Changing a minibinder against Helicobacter xanthine-guanine phosphoribosyltransferase

The target is xanthine-guanine phosphoribosyltransferase from Helicobacter: MRLYYGYNEFRQDVVDLAKMVEANFKPQAIVSILRGGMTLAHFLGLYWDMKEVYAINASSYSTDRKQGELHIENIPQLKPAHKEILVVDEIVDSGRSFLGVMEILKQRYPDAHFKSAVLFAHKGAHFQADYTLKEATSWIDFFWEVDTQGDYIA

The starting minibinder is: DDDDDYRVILIRRQGDSARVVDIPLAEALALVEETGDVTEVETENGDLRITIVPVSEGDEPYTLIIVKKN

The predicted pose of the binder on its target:
């Protein structure tokens, strides 16, 4: 079964997730795992009136020799004065992207505190985000992925 | 424990990028050489145990992350 995740649900969820984070963390910058985290990061940045919204690529590349390898690219140049960093994606499925991205960021910026936030997490993932708004129990069609394709939920 | 209880990734840095692969637990254990900076933590809800093993072998260091479901 596939569930449609529309803009009206998303806009309330952004506020709810932001309030969950604010309860015990004050982000000075956001790092989005691309592409999936881009929409959430953009809206969180606007909600907090935060200019410091960065991105990092985490993509699987199929090559002749390295099928299934995840490539992490474009590690952002964070400002040294910013020590409290929120790393975001829309969903945790297996957790490989977050495991890799969080470790690389911590190695690059050992004096910073990184916390993670997602809208959805699948039960049984091998990564637990610091802030998870909802549990995913099926495949989710996010509006930003499907609304421009011609395949959208009926 | 079965294979679904573990996820093991190997991370190699390459300048401003990195490569991540899944590897079998047995392969990870065969690769492990003690480095002195091994970190082991559990998540706050106790569902996962995470072991981070930096390896400084040769010219291309890498990191193993072993995640076990409790």
């Amino acid at each position: 079964m596939r569930l449609y995740y529309g803009y009206n649900e998303f806009r309330q969820d952004v506020v709810d997730l932001a309030k969950m984070v604010e309860a015990n963390f004050k982000p000075q910058a956001i790092v989005s795992i691309l592409r999936g985290g881009m929409t959430l990061a953009h809206f969180l940045g606007l909600y907090w009136d935060m200019k410091e919204v960065y991105a990092i690529n985490a993509s699987s590349y199929s090559t002749d020799r390295k099928q299934g390898e995840l490539h992490i690219e474009n590690i952002p140049q964070l400002k040294p004065a910013h020590k409290e960093i929120l790393v975001v994606d829309e969903i945790v499925d297996s957790g490989r992207s977050f495991l890799g991205v969080m470790e690389i960021l911590k190695q690059r910026y050992p004096d910073a505190h990184f916390k993670s936030a997602v809208l959805f997490a699948h039960k049984g993932a091998h990564f637990q985000a610091d802030y998870t708004l909802k549990e995913a129990t099926s495949w989710i069609d996010f509006f930003w992925e499907v609304d421009t394709q011609g395949d959208y939920i009926a | 424990d079965d294979d679904d209880d573990y996820r093991v990734i190997l991370i190699r840095r390459q300048g401003d990028s990195a490569r991540v692969v899944d590897i079998p637990l047995a392969e990870a254990l065969a690769l492990v050489e003690e480095t002195g900076d091994v970190t082991e933590v559990e998540t706050e809800n106790g569902d996962l145990r995470i072991t981070i093993v930096p390896v400084s072998e040769g010219d291309e260091p890498y990191t193993l992350i072993i995640v076990k479901k409790n």

All structures and outcomes here are computed predictions, untested by experiment.

Is the binder with R13Y, R19A and V21I predicted to bind more tightly or more loosely than the starting design?

Result: Far more loosely, so the start remains the running best. Binder positions 13 and 21 still touch target I104 and E69 respectively, but alanine at 19, on strand 2, loses arginine's contact with target H71. That may matter, though the changes cannot be separated.

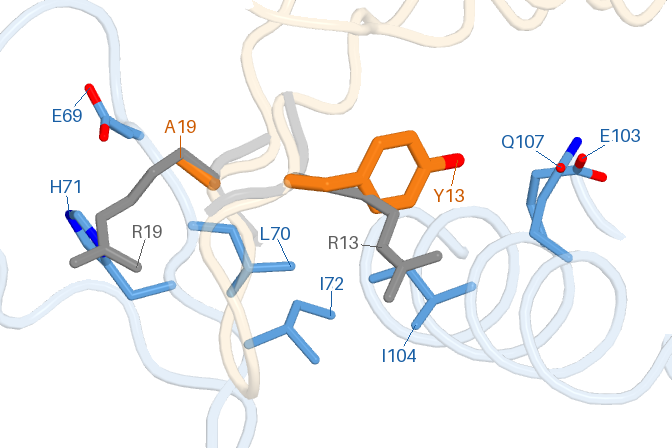
R19A and R13Y near target E69, H71 and I104, with old side chains gray, new ones orange and target residues blue. Here and below, any dashes link polar atoms that lie close in one sampled model; the text follows the consensus of the predictions, so the two can differ.

How is D22E expected to compare with the running best?

Result: Likely impaired. Binder D22, on strand 2, forms a salt bridge with target R96, while glutamate only grazes target Q67. The charge is unchanged, so side-chain length probably matters.

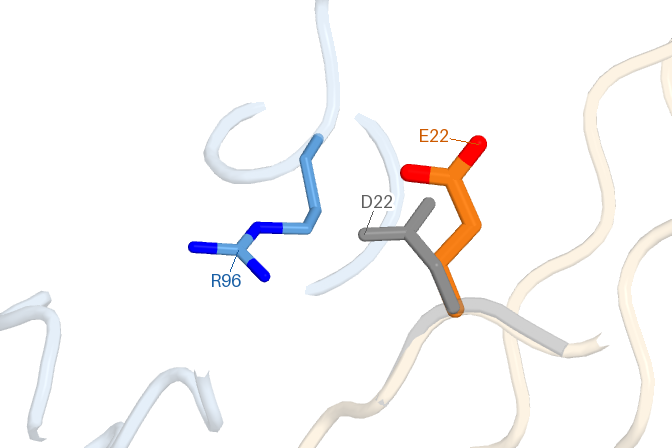
D22E beside target R96.

Is S17D with V20A and K69E a predicted upgrade?

Result: No, a large downgrade, with no reliable binding pose. Originally, binder S17 touches target E73, V20 lies against target L70, I72 and R96, and K69 hydrogen-bonds to the backbone of target G124. Lost hydrophobic bulk or a new negative charge near E73 could each contribute.

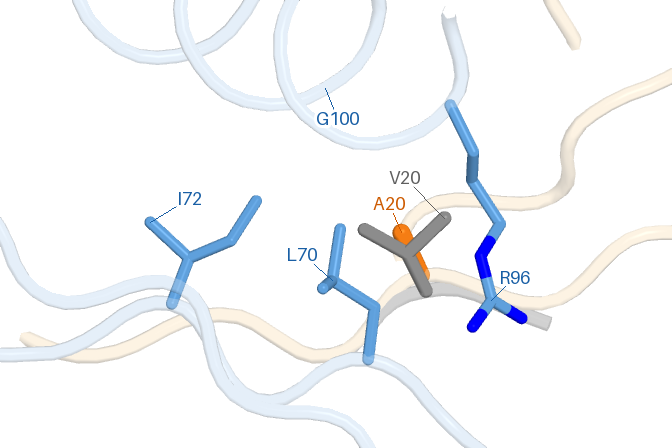
V20A among target L70, I72, R96 and G100.

Which word fits the modelled binding of V41T, stronger or weaker?

Result: Stronger, and V41T joins the running best. Neither residue at this strand 3 position touches the target consistently. Binder R19 gains a hydrogen bond to target H71, but any link is indirect.

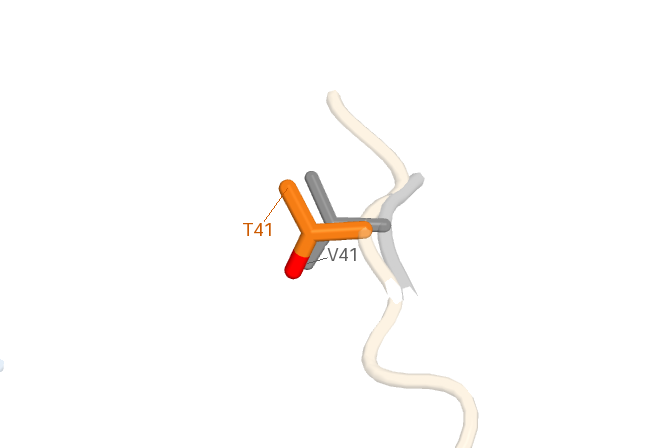
V41T, with no target residue close enough to draw.

Does Y6L tighten or loosen predicted binding?

Result: It loosens it greatly. The strand 1 tyrosine only brushes target H126, and leucine makes no lasting contact. Binder I9 and I52 lose contact with target R96 and E103 respectively, so the ring may help position the binder's sheet.

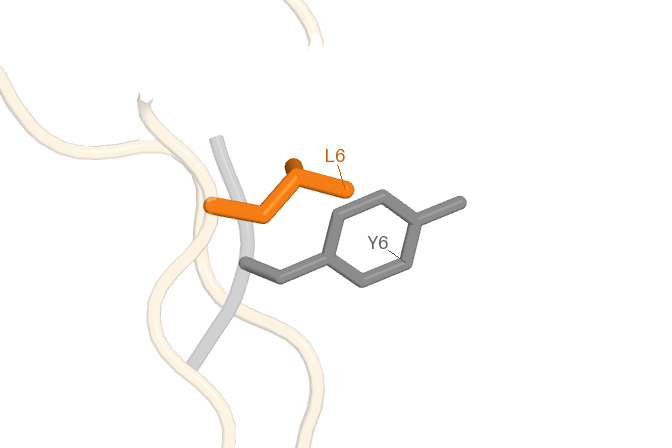
Y6L, with the old binder laid onto the new pose and no target residue in range.

What is the expected outcome of E44K?

Result: Likely comparable, and the running best stands. Both side chains on strand 3 merely skim target Q128, which may explain why reversing the charge matters little.

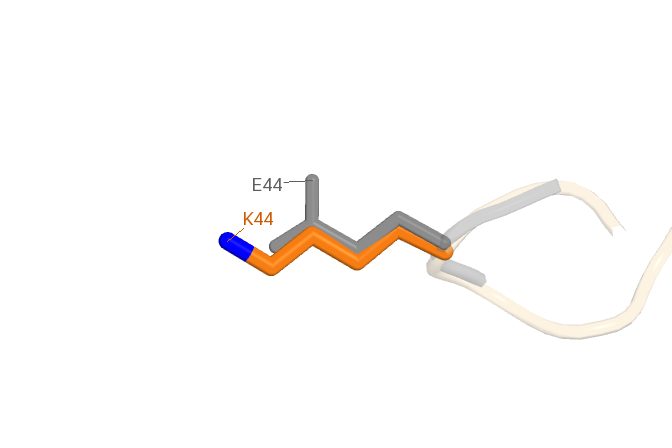
E44K, with no target residue near enough to show.

Do I9L, A18L and R19S together make a predicted upgrade?

Result: No, a steep downgrade that leaves the pose uncertain. Binder A18 pairs its backbone with target I72 and sits against target I104, where leucine might not fit. Serine may also fall short of target H71, which R19 reaches. The effect of I9L, beside target R96 and L99, cannot be separated.

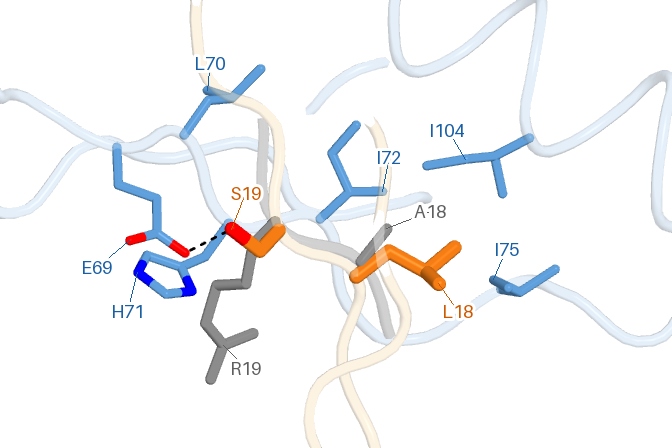
A18L and R19S near target E69, H71, I72 and I104.

Is computed binding stronger or weaker with P54H?

Result: Neither; about equal, and the change is not kept. Proline on strand 4 makes no regular target contact, and histidine only just reaches target E103 and Q107.

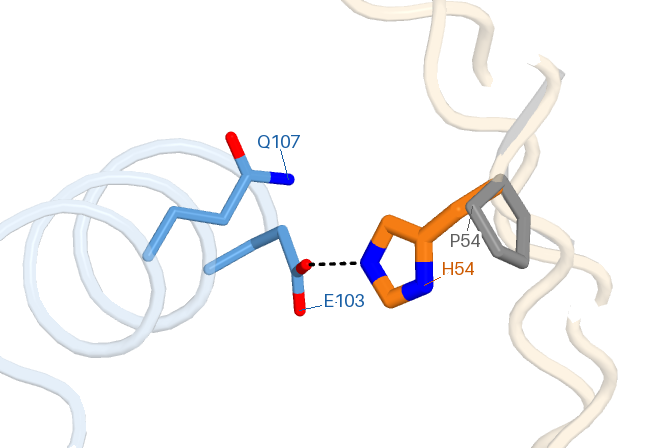
P54H near target E103 and Q107.

Should the L48F candidate bind more tightly or more loosely?

Result: More loosely, by prediction. Leucine on strand 4 rests against target H126 and F127. Phenylalanine trades F127 for target Q128, and binder K69 loses its hold on target G124 and H126, suggesting the ring is too bulky.

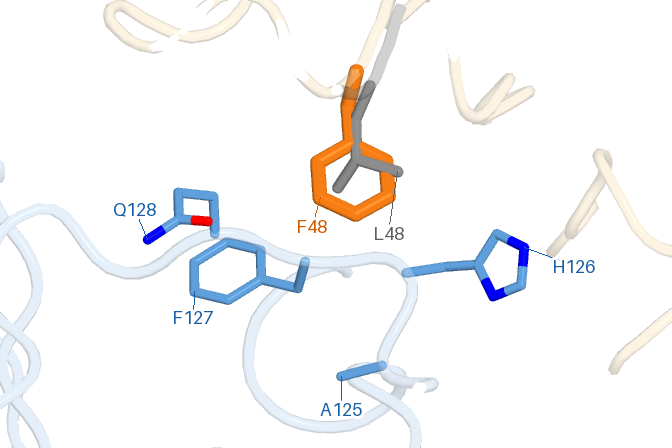
L48F beside target H126, F127 and Q128.

What is expected of Y6R, R13I and K69L together?

Result: Likely much impaired. Binder position 6 loses its faint contact with target H126, and position 13 exchanges target R108 for Q107. Leucine at 69 cannot make lysine's hydrogen bond to the backbone of target G124. Any of these could contribute.

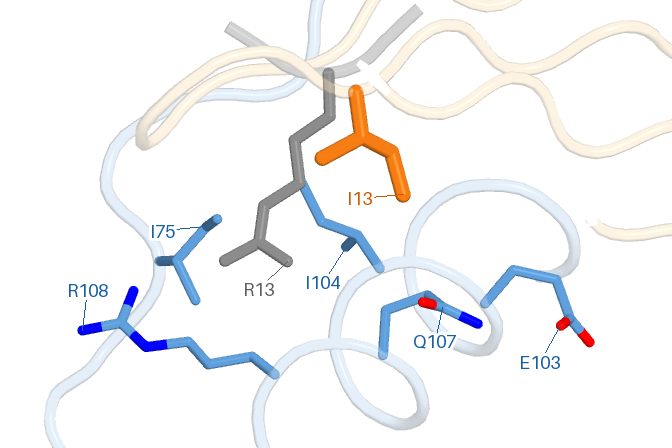
R13I near target I104, Q107 and R108.

Is the candidate with R13Y, A18S and L48M a modelled upgrade?

Result: No, a major downgrade. Binder Y13 hydrogen-bonds to target Q107 but leaves I104, S18 keeps alanine's contacts, and M48 moves from target H126 toward Q128. Binder T43 and N45 both lose hydrogen bonds to Q128. No single cause is isolated.

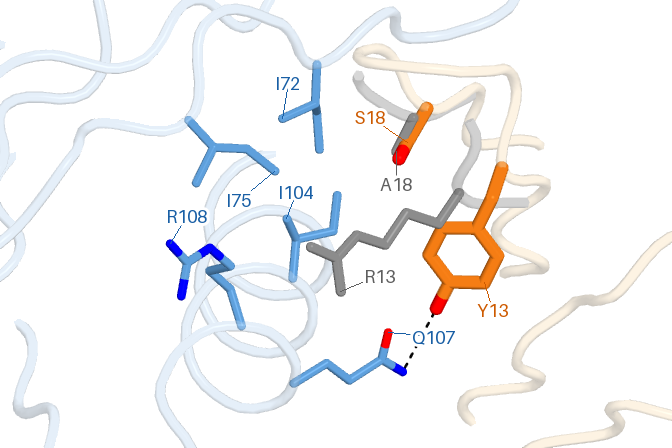
A18S and R13Y near target I72, I104 and Q107.

Stronger or weaker: what is predicted for E44F?

Result: Much weaker. Phenylalanine makes no stable target contact, and neighbouring binder T43 loses its hydrogen bond to target Q128. Since lysine is tolerated, position 44 may need a flexible, polar side chain of either charge.

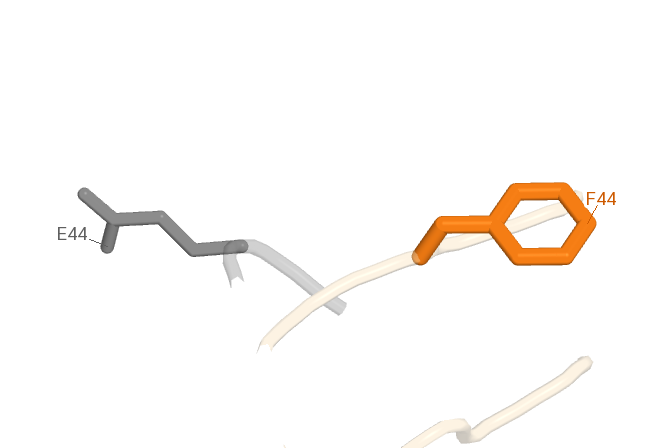
E44F, with the old binder overlaid on the new pose and no target residue in range.

Is R19Q predicted to grip more tightly or more loosely?

Result: Far more loosely. Glutamine still touches target E69 and H71, but hydrogen-bonds to E69 instead of H71, and several contacts elsewhere fade. Arginine's reach and positive charge probably suit this spot beside the acidic E69.

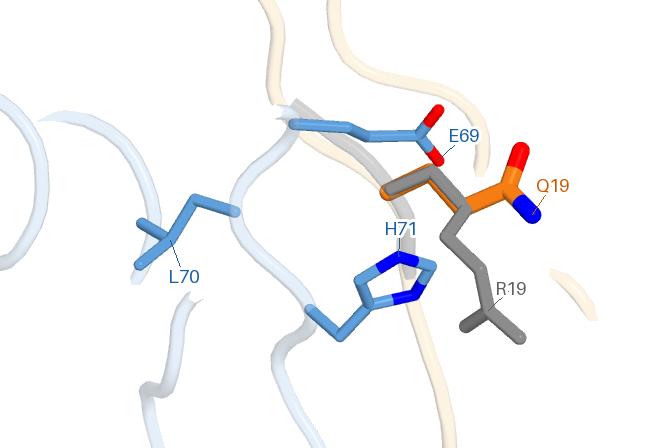
R19Q beside target E69, L70 and H71.

How are R7Q, R13W and A18L expected to fare together?

Result: Likely severely impaired, with no dependable pose. The changes replace binder R7, which touches target H126, and enlarge both R13 and A18 beside target I104. Crowding is plausible, since both A18L candidates lack a clear pose, but neither tests it alone.

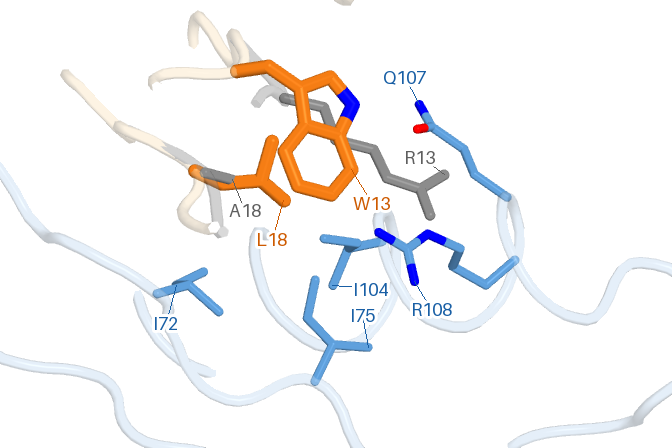
A18L and R13W near target I72, I104 and R108.

Is A18S alone a predicted upgrade?

Result: No, a large downgrade. Serine keeps the backbone pairing with target I72 and the contact with I104, but binder R13 loses target I104 and R108. A hydroxyl probably sits poorly in this tight, hydrophobic spot.

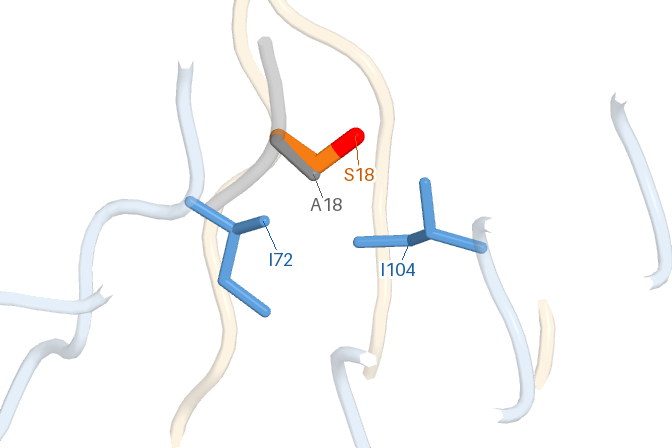
A18S beside target I72 and I104.

Do R7M, I9L and P54H make modelled binding stronger or weaker?

Result: Stronger, and all three join the running best. Binder R7, on strand 1, puts a positive charge near target R96; neutral methionine instead settles against target S94, R96 and H126. Binder L9 keeps contact with R96 and L99, and H54 hydrogen-bonds to target E103. Relief of charge repulsion is plausible but not isolated, and P54H alone makes little difference.

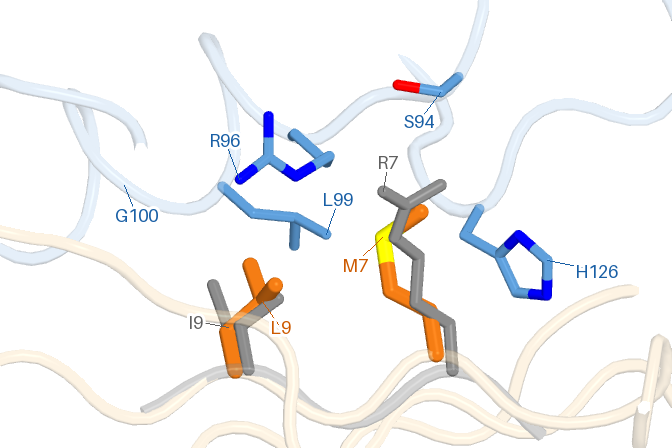
R7M and I9L near target S94, R96, L99 and H126.

Does D1S make predicted binding tighter or looser?

Result: Neither; it is about the same, and the change is not kept. Neither side chain at the binder's N-terminal tip holds a contact with the target.

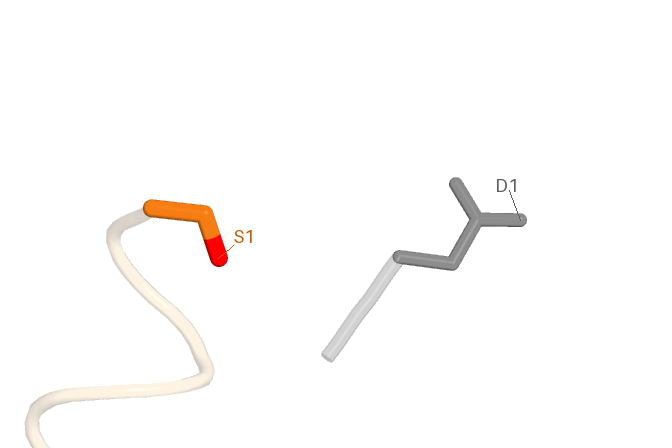
D1S, with the old binder laid onto the new pose and no target residue nearby.

What outcome is expected from R19Y, V21I and T63A?

Result: Likely impaired. Binder Y19 and I21 still touch target E69, but Y19 lacks arginine's hydrogen bond to target H71. Alanine at 63, on strand 5, lacks threonine's bond to target Q107. Either loss could matter.

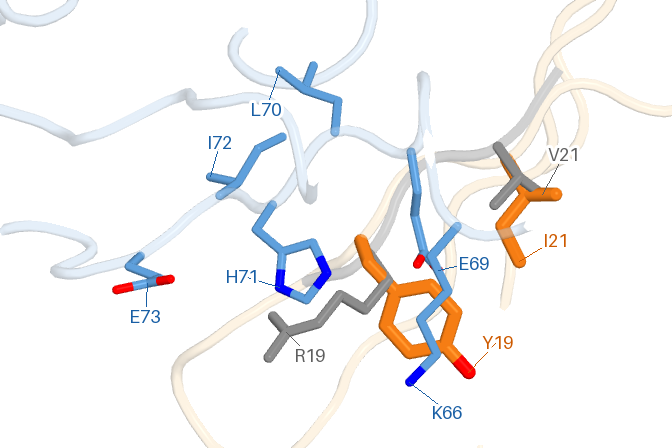
R19Y and V21I beside target E69 and H71.

Are V38Y, N45K and S56R together a predicted upgrade?

Result: Yes, and all three are carried forward. Binder N45, on strand 3, hydrogen-bonds to target Q128; lysine bonds to that residue's backbone and adds a salt bridge with target D130. Binder positions 38 and 56 make no consistent target contact before or after, so N45K is the likeliest contributor, though untested alone.

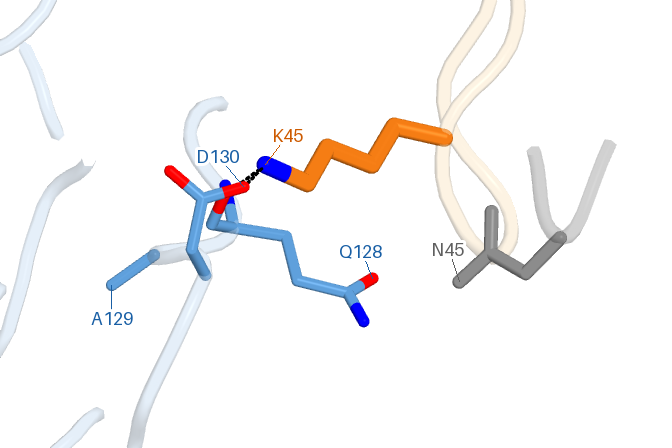
N45K near target Q128 and D130, with the old binder laid onto the new pose.

The best design overall carries R7M, I9L, V38Y, V41T, N45K, P54H and S56R. It is predicted to bind far better than the start, with a confidently modelled interface.

Its sequence is: DDDDDYMVLLIRRQGDSARVVDIPLAEALALVEETGDYTETETEKGDLRITIVHVREGDEPYTLIIVKKN

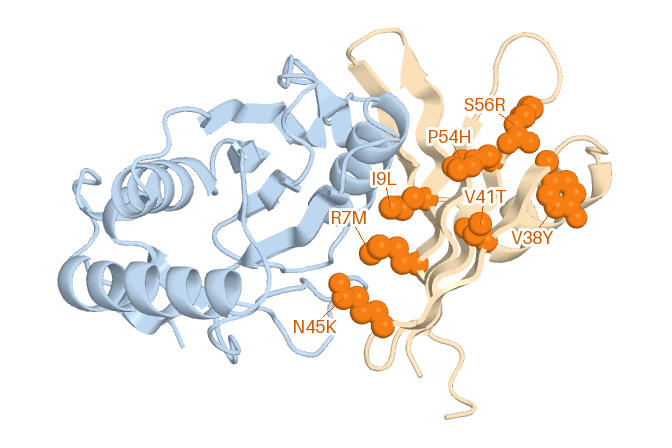
The whole final complex, with the target pale blue, the binder pale orange and side chains that differ from the start as orange spheres.

What does this target want from a binder? The predictions favor a strand that pairs its backbone with target L70 and I72, carrying a small, nonpolar alanine at binder position 18, arginine at 19 beside target E69 and H71, valine at 20, and a short aspartate at 22 for target R96. Hydrophobic binder residues M7, L9, I11, I65 and V67 cover the target surface around R96, L99, I104 and H126, while binder L48 fits against target H126 and F127.

Around these, the favored design places polar groups: binder H54 and T63 meet target E103 and Q107, K45 meets target D130, and K69 reaches the target backbone near K123 and G124. The predictions also favor keeping binder Y6 and T41, despite little direct contact. They argue against enlarging position 18 or making it polar, replacing R19, lengthening D22, putting phenylalanine at 44 or 48 and, less certainly, placing a positive charge beside target R96.